Side-chain changes in a minibinder against a DUF1398 domain-containing protein

A helical proline, ringed by aromatic side chains from the binder, lies at the centre of this site on a DUF1398 domain-containing protein. The binder is a helical minibinder of 81 residues. Every complex described here is a computed model, and every binding outcome is predicted from such models rather than measured.

Target sequence: MDDHRQAVARACLSAAEGNTMTFPQIVGTLMREGFESYAVDFRRNAATYYLRDGDSIELPMHKVEAGLAEDFDAAAVQAAIQEAQQLLPGYTYAGFCEKVVSAGCAGYMVSFPGRRAVYFGRTAETHVEHFPR

Starting binder sequence: SKADEKFDEFVDRLKPLFDLEKLAEYFYEQFKEVFNKFMALPDTEETRAAAKEAALSFLMFFFDEIDDYVEEFMKIVYGNN

Predicted starting complex, target first:
């Protein structure tokens, strides 16, 4: 991956963790730069950004302190997503990550061509969140 | 506030493009953060370029043809000057 795309991925992750860009801004920025998707792994504490050609970069994320629950609570995951979408008072990306991991979310992927995010648990149970249309 | 009034004007111009209940609320809350950020910054070549990039990135998430909407965003944040 060229240096420019690596810098874009690093800036988007930094902006997510620093709450300086909204999710639509992050996704739109990555789309414009030729990325097709990214995935977050809460067990590895890593975010991986994928170009359309299959090249990728894995970046370290801040560690989530919550214990990963054994069961996947889709309702709690949905509630955390709604808080993030509405930017409810006190919202941070770190707080969102704590909530979904506590609800059994082991990770998620965001597909730009699929216009959705897939949140999954240790059981491979999922919650699919479509981009608004 | 005056920034809020300008933002509401911009959203009103976009409303015919929405399926309007949850999408309009999600768009409103998320784009208001972008809009207010640039309304608070001094008007320079650098801040205008950053605002255009931010608007382009944000609007690309929602819409396929966005150039006119980016222009409208720039007009409302900075005026026609």
């Amino acid at each position: 991956m060229d240096d420019h795309r690596q810098a874009v991925a690093r800036a988007c992750l930094s902006a997510a963790e620093g709450n300086t860009m909204t999710f639509p801004q992050i996704v739109g920025t990555l789309m414009r730069e030729g990325f097709e998707s990214y995935a977050v792994d809460f067990r590895r504490n890593a975010a991986t950004y994928y170009l359309r050609d299959g090249d990728s970069i894995e970046l370290p994320m801040h560690k989530v302190e919550a214990g990963l629950a054994e069961d996947f609570d889709a309702a709690a995951v949905q509630a955390a997503i709604q808080e993030a979408q509405q930017l409810l008072p006190g919202y941070t990306y770190a707080g969102f990550c704590e909530k979904v991991v506590s609800a059994g979310c082991a990770g998620y992927m965001v597909s730009f061509p699929g216009r959705r995010a897939v949140y999954f648990g240790r059981t491979a149970e999922t919650h699919v969140e479509h981009f608004p249309r | 506030s005056k920034a809020d009034e300008k933002f509401d004007e911009f959203v009103d111009r976009l409303k015919p493009l929405f399926d309007l209940e949850k999408l309009a609320e999600y768009f409103y809350e998320q784009f208001k953060e972008v809009f207010n950020k640039f309304m608070a910054l001094p008007d320079t070549e650098e801040t205008r370029a950053a605002a255009k990039e931010a608007a382009l990135s944000f609007l690309m998430f929602f819409f396929d043809e966005i150039d006119d909407y980016v222009e409208e965003f720039m007009k409302i944040v900075y005026g026609n000057n």

The proline is target Pro24. The binder's second helix meets it with Tyr26 and Gln30 and also runs past target Ala84 to Leu87. The third helix brings Phe58, Phe61 and Phe62 against the proline and follows the target helix out to Arg32. Target Pro132 and Arg133, at the end of the chain, border the site. Each candidate is made from, and compared with, the best design so far, called the parent.

The first candidate combines Gln30→Asn in the second helix with Leu56→Lys in the third. The pair is predicted to leave the binder holding the target far less tightly. Gln30 rests on target Pro24 and Leu87 and hydrogen-bonds to the backbone of Ala84 and Gln85, while Leu56 lies against target Arg32. The candidate has no reliable modelled placement. Shorter reach at 30 or charge repulsion at 56 could contribute, but the effects cannot be separated.

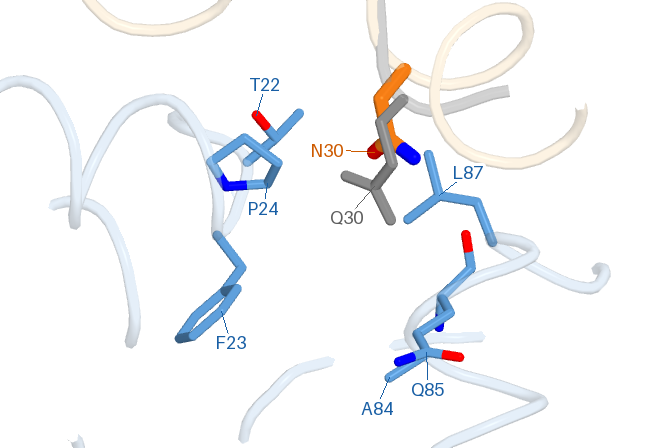
Gln30→Asn is laid onto the parent's pose, with the old side chain gray, the new one orange, and target residues including Pro24, Ala84, Gln85 and Leu87 blue. Dashes in these pictures mark polar contacts in a single prediction; the discussion ignores those that don't recur across predictions.

The next change is Val34→Tyr, in the second helix. The computed verdict is strongly destabilizing for binding. Valine sits against target Gln25, and with tyrosine the binder's position becomes uncertain. The large ring may not fit the space.

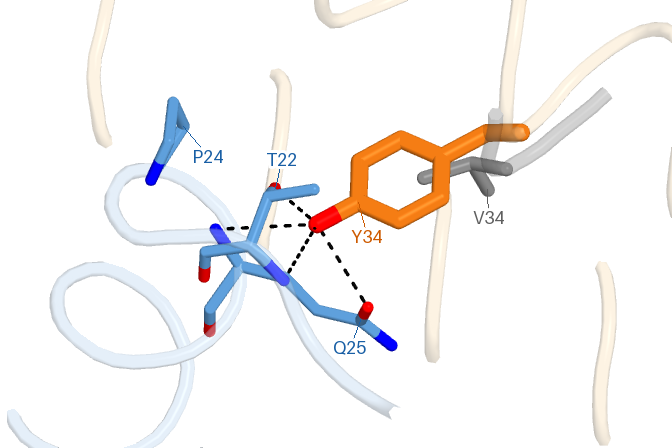
Val34→Tyr is shown with target Thr22, Pro24 and Gln25.

The candidate carrying Phe58→Val and Phe61→Arg, set against the parent, is a much weaker binder in the prediction. On the third helix, Phe58 covers target Pro24 and Gln25, and Phe61 nestles among target Phe23, Pro24, Val27, Phe131 and Pro132. No dependable complex emerges. Both lost ring surface and a charge in a nonpolar pocket are plausible causes, though neither change is tested alone.

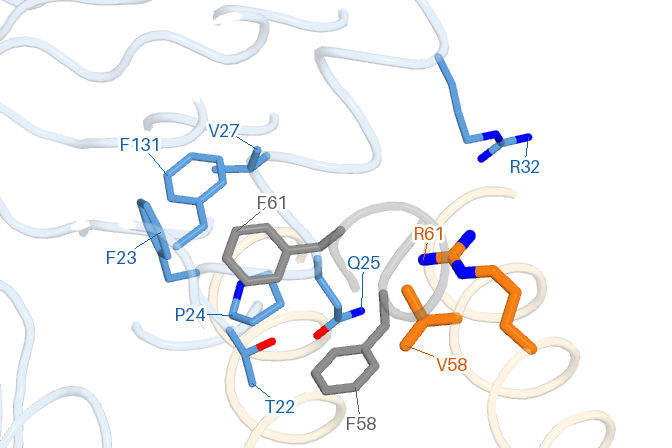
Phe58→Val and Phe61→Arg are overlaid on the parent's pose near target Phe23, Pro24, Gln25, Val27 and Phe131.

According to the prediction, Asp64→Ser makes the binder worse at holding the target. Asp64 lies in the loop after the third helix and only grazes target Arg133. The serine candidate cannot be placed with confidence. Lost charge attraction is possible, but so slight a contact explains little.

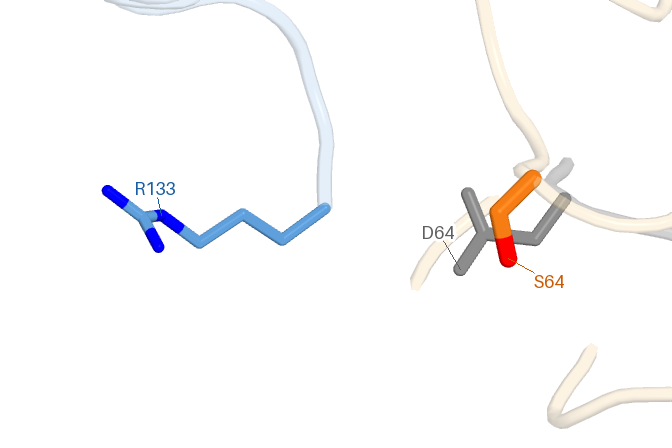
Asp64→Ser is shown beside target Arg133.

The predicted affinity of the Ser57→Asn candidate comes out behind the parent's. Ser57, on the third helix, fits against target Gln25, Gly28 and Thr29 and hydrogen-bonds to Thr29 and Arg32. Asparagine's contacts remain unresolved, but its amide may be too bulky where the helices approach so closely.

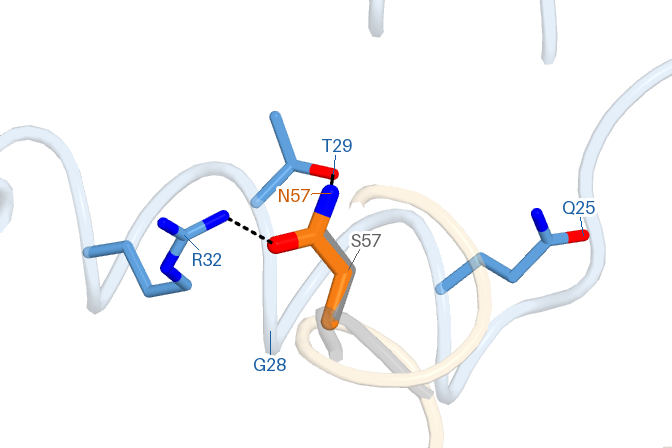
Ser57→Asn is shown with target Gln25, Gly28, Thr29 and Arg32.

For Tyr26→Thr, the computed effect is affinity-reducing. From the second helix, the tyrosine spans target Pro24, Gln85 and Pro132, which belong to separate stretches of the chain. The candidate gives no trustworthy arrangement, and threonine is presumably too short to bridge them.

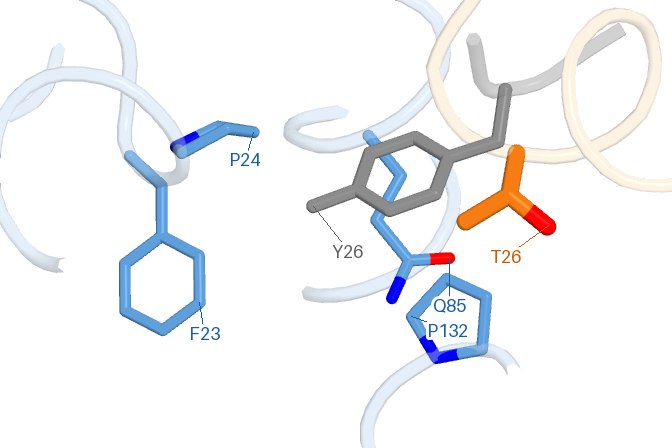
Tyr26→Thr appears among target Phe23, Pro24, Gln85 and Pro132.

Phe63→Gln is expected to leave the binder gripping the target less tightly. This loop phenylalanine only brushes target Arg133, and the complex with glutamine is uncertain. The interface contacts do not account for the loss.

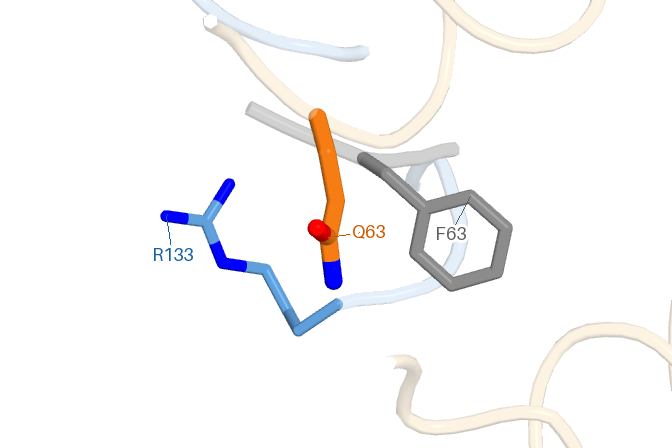
Phe63→Gln is drawn next to target Arg133.

Glu29→Asn in the second helix comes together with Glu53→Trp in the third. The predicted verdict is destabilizing for binding. Glu29 skims target Gln85, Gln86 and Leu87, whereas Glu53 forms a salt bridge with target Arg32. The new contacts cannot be read reliably. Tryptophan cannot make that bridge, which offers a possible cause, although either change may be responsible.

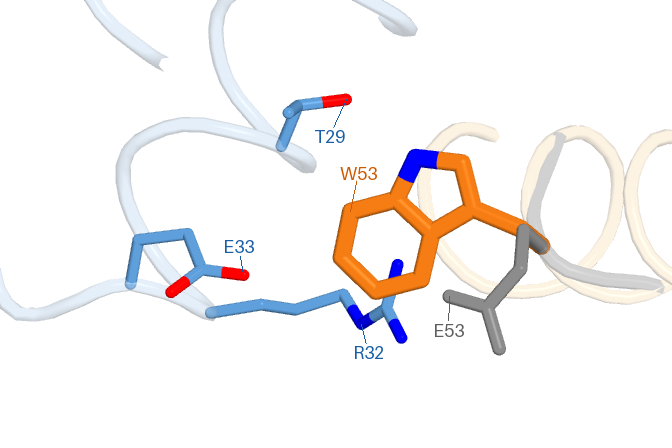
Glu53→Trp is laid onto the parent's pose near the target's Thr29, Arg32 and Glu33.

Compared with the parent, the Val34→Asn candidate is modelled as a far weaker binder. No firm placement replaces the one that sets valine against target Gln25. Since a modest polar residue fares badly here, as tyrosine does, the position seems to need a side chain that is both compact and nonpolar.

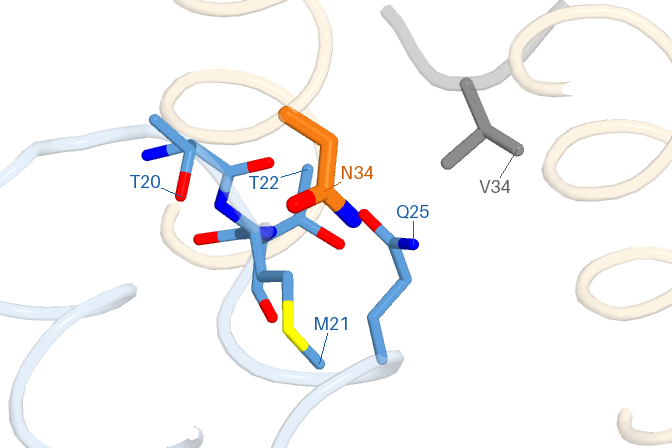
Val34→Asn is overlaid on the parent's pose beside target Thr20, Met21, Thr22 and Gln25.

By the prediction, Glu29→Arg makes the binder much better at holding the target. Where glutamate hardly reaches target Gln85 to Leu87, arginine lies against Gln86. Its longer side chain probably closes the gap to this polar edge, and the reversed charge may also help. This candidate becomes the parent.

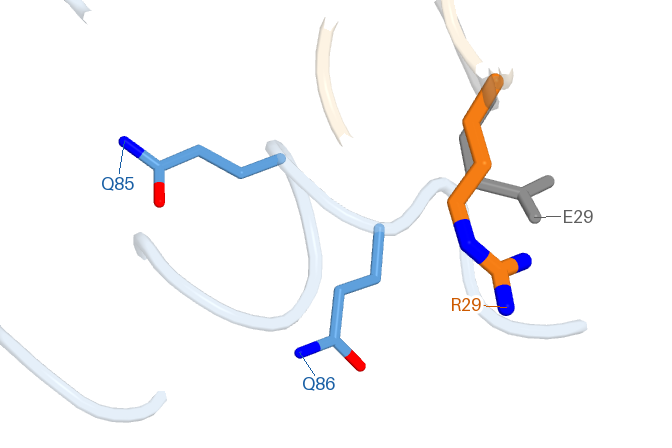
Glu29→Arg is shown with target Gln85 and Gln86.

The computed affinity of the Ser57→Asp candidate falls behind that of the new parent. Aspartate stays against target Gly28 and Thr29, keeps the hydrogen bond to Thr29 and forms a salt bridge with Arg32, which binder Glu53 now also leans on. The contact with target Gln25 is lost. The added bridge may not repay the cost of stripping water from a carboxylate in such a tight spot.

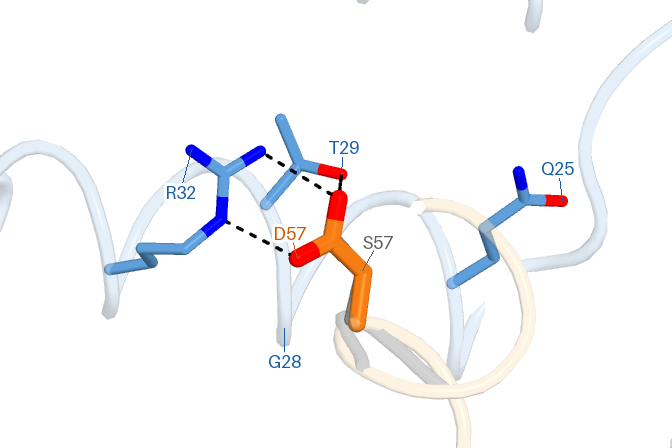
Ser57→Asp is drawn against target Gln25, Gly28, Thr29 and Arg32.

The prediction marks Phe62→Ile as strongly affinity-reducing. At the end of the third helix, Phe62 touches both target Pro24 and Pro132, and the isoleucine candidate finds no convincing position. Flat aromatic faces stack well on proline rings, an arrangement that a branched aliphatic side chain probably cannot reproduce.

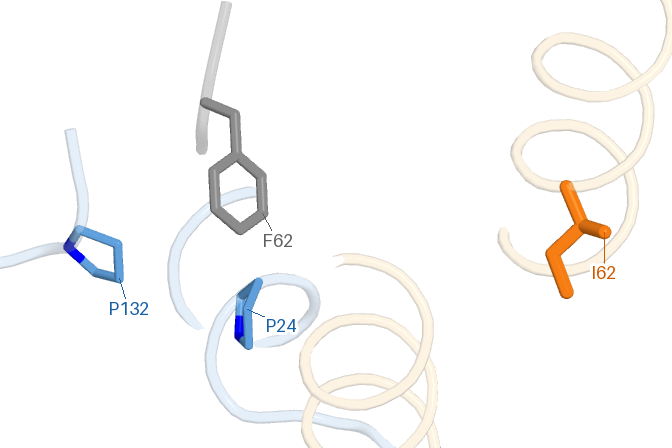
Phe62→Ile is laid onto the parent's pose with target Pro24 and Pro132.

Ser57→Ala is predicted to leave the binder attached far less tightly. Alanine lacks the hydroxyl that can bond to target Thr29 and Arg32, and the modelled complex is unreliable. Small size is evidently not enough. With the asparagine and aspartate results, this suggests a need for hydrogen bonding from a very small side chain.

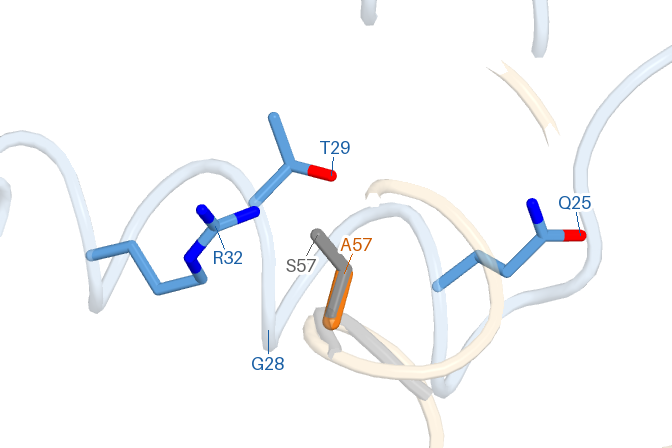
Ser57→Ala is overlaid on the parent's pose near target Gln25, Gly28, Thr29 and Arg32.

For the change Gln30→Tyr, the modelled verdict is strongly destabilizing for binding. In this parent, Gln30 contacts target Pro24 and Leu87 and hydrogen-bonds to the Gln85 backbone. Tyrosine yields no well-defined complex, perhaps because its rigid ring crowds that space.

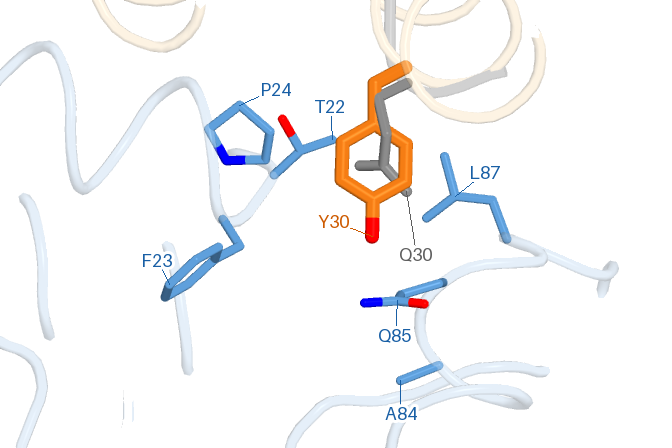
Gln30→Tyr appears among target Thr22, Pro24, Ala84, Gln85 and Leu87.

The Glu33→Val candidate, set against the parent, is predicted to be a much stronger binder. This second-helix residue shifts its contact from target Leu87 to Thr22, and a backbone hydrogen bond appears between binder Lys22 and target Gln86. A compact nonpolar group may suit the threonine's methyl while removing a charge from the interface rim. Val33 is carried forward with Arg29.

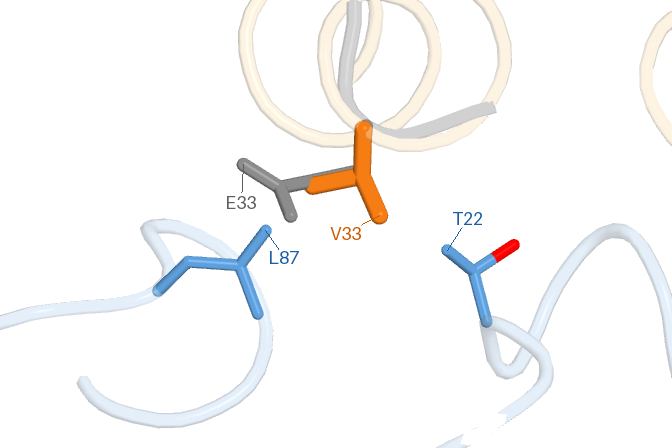
Glu33→Val is shown with target Thr22 and Leu87.

According to the prediction, Leu23→Asp and Met60→Ala together make the binder better at holding the target. On the second helix, Asp23 touches target Pro132 as leucine does. On the third, Ala60 keeps methionine's contact with target Arg32 but gives up Met31. These contacts do not explain the gain, and neither change can be credited alone. Both pass into the parent.

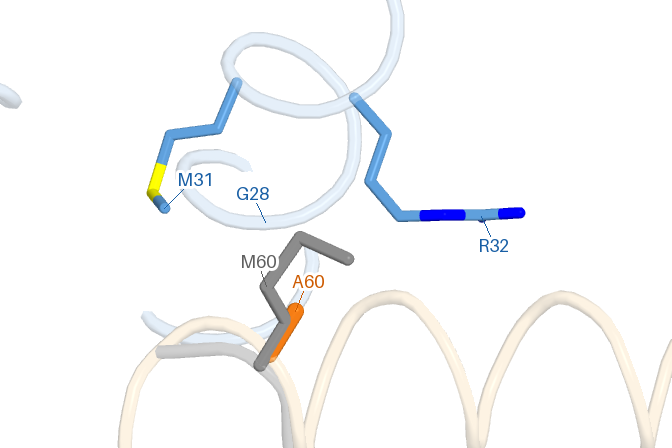
Met60→Ala is drawn with target Gly28, Met31 and Arg32.

With Gln30→Ile and Leu56→Arg, predicted affinity comes out about even with the parent's. Ile30 keeps target Pro24 and Leu87 and adds Thr22, but loses glutamine's hydrogen bonds. Arg56 still lies along target Arg32, now bringing like charges close. Binder Arg29 moves its hydrogen bond from the backbone of target Gln86 to that of Gln85, and binder Lys37 gains one to the backbone of target Thr20. Binder Phe18 and Val33 lose touch with target Pro132 and Thr22, respectively. Gains and losses may cancel, and the parent stays.

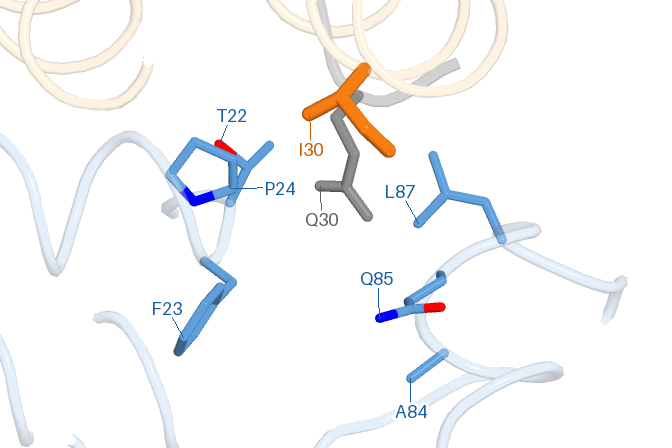
Gln30→Ile is shown among target Thr22, Pro24, Ala84, Gln85 and Leu87.

Leu56→Glu is computed to be affinity-reducing. Glutamate keeps leucine's contact with target Arg32 and adds a salt bridge, but binder Glu53 loses its own bridge to that arginine. Binder Phe18 also leaves target Pro132 and binder Gln30 loses its bond to the target Ala84 backbone, while binder Asp23 gains contact with target Arg133. The new ion pair appears merely to displace the old one, and the change is not kept.

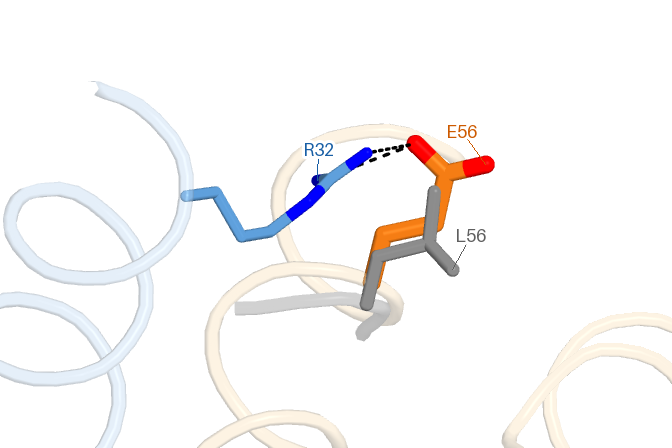
Leu56→Glu is drawn beside target Arg32.

The best design overall carries Leu23→Asp, Glu29→Arg, Glu33→Val and Met60→Ala. It is predicted to bind far better than the start, and its interface is modelled with confidence.

Final binder sequence: SKADEKFDEFVDRLKPLFDLEKDAEYFYRQFKVVFNKFMALPDTEETRAAAKEAALSFLAFFFDEIDDYVEEFMKIVYGNN

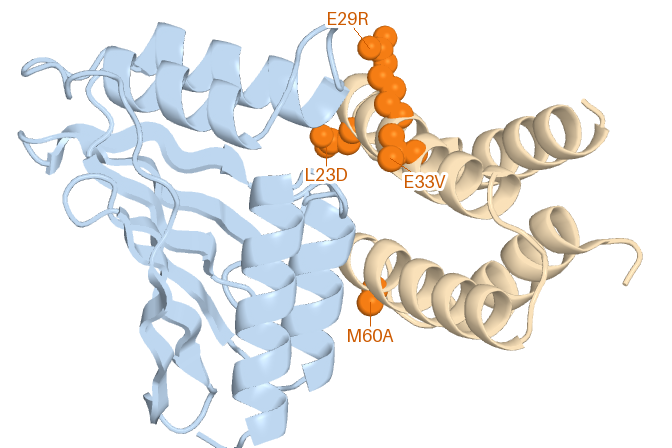
The whole final complex is shown with the target pale blue, the binder pale orange, and the side chains that differ from the start as orange spheres.

The predictions favor an aromatic core around target Pro24 and Pro132. Single changes support binder Tyr26 and Phe62, while Phe58 and Phe61 are supported only as a pair. Along the target helix they favor compact, nonpolar Val34 against target Gln25, and small, hydrogen-bonding Ser57 against target Gly28 and Thr29. At the rim they favor a long arginine at binder position 29, reaching target Gln86, and valine at 33, beside target Thr22. Binder Asp23 and Ala60 are favored together. Glutamine suits position 30, although isoleucine is tolerated in the company of Arg56, so its hydrogen bonds appear replaceable.

The predictions argue against shrinking the core aromatics, putting tyrosine at 30 or 34, making 34 polar, or replacing Ser57. They also favor keeping binder Phe63 and Asp64, slight as their contacts are. Target Arg32 seems adequately paired with binder Glu53, since an extra acid at 56 or 57 forms a salt bridge yet lowers predicted binding.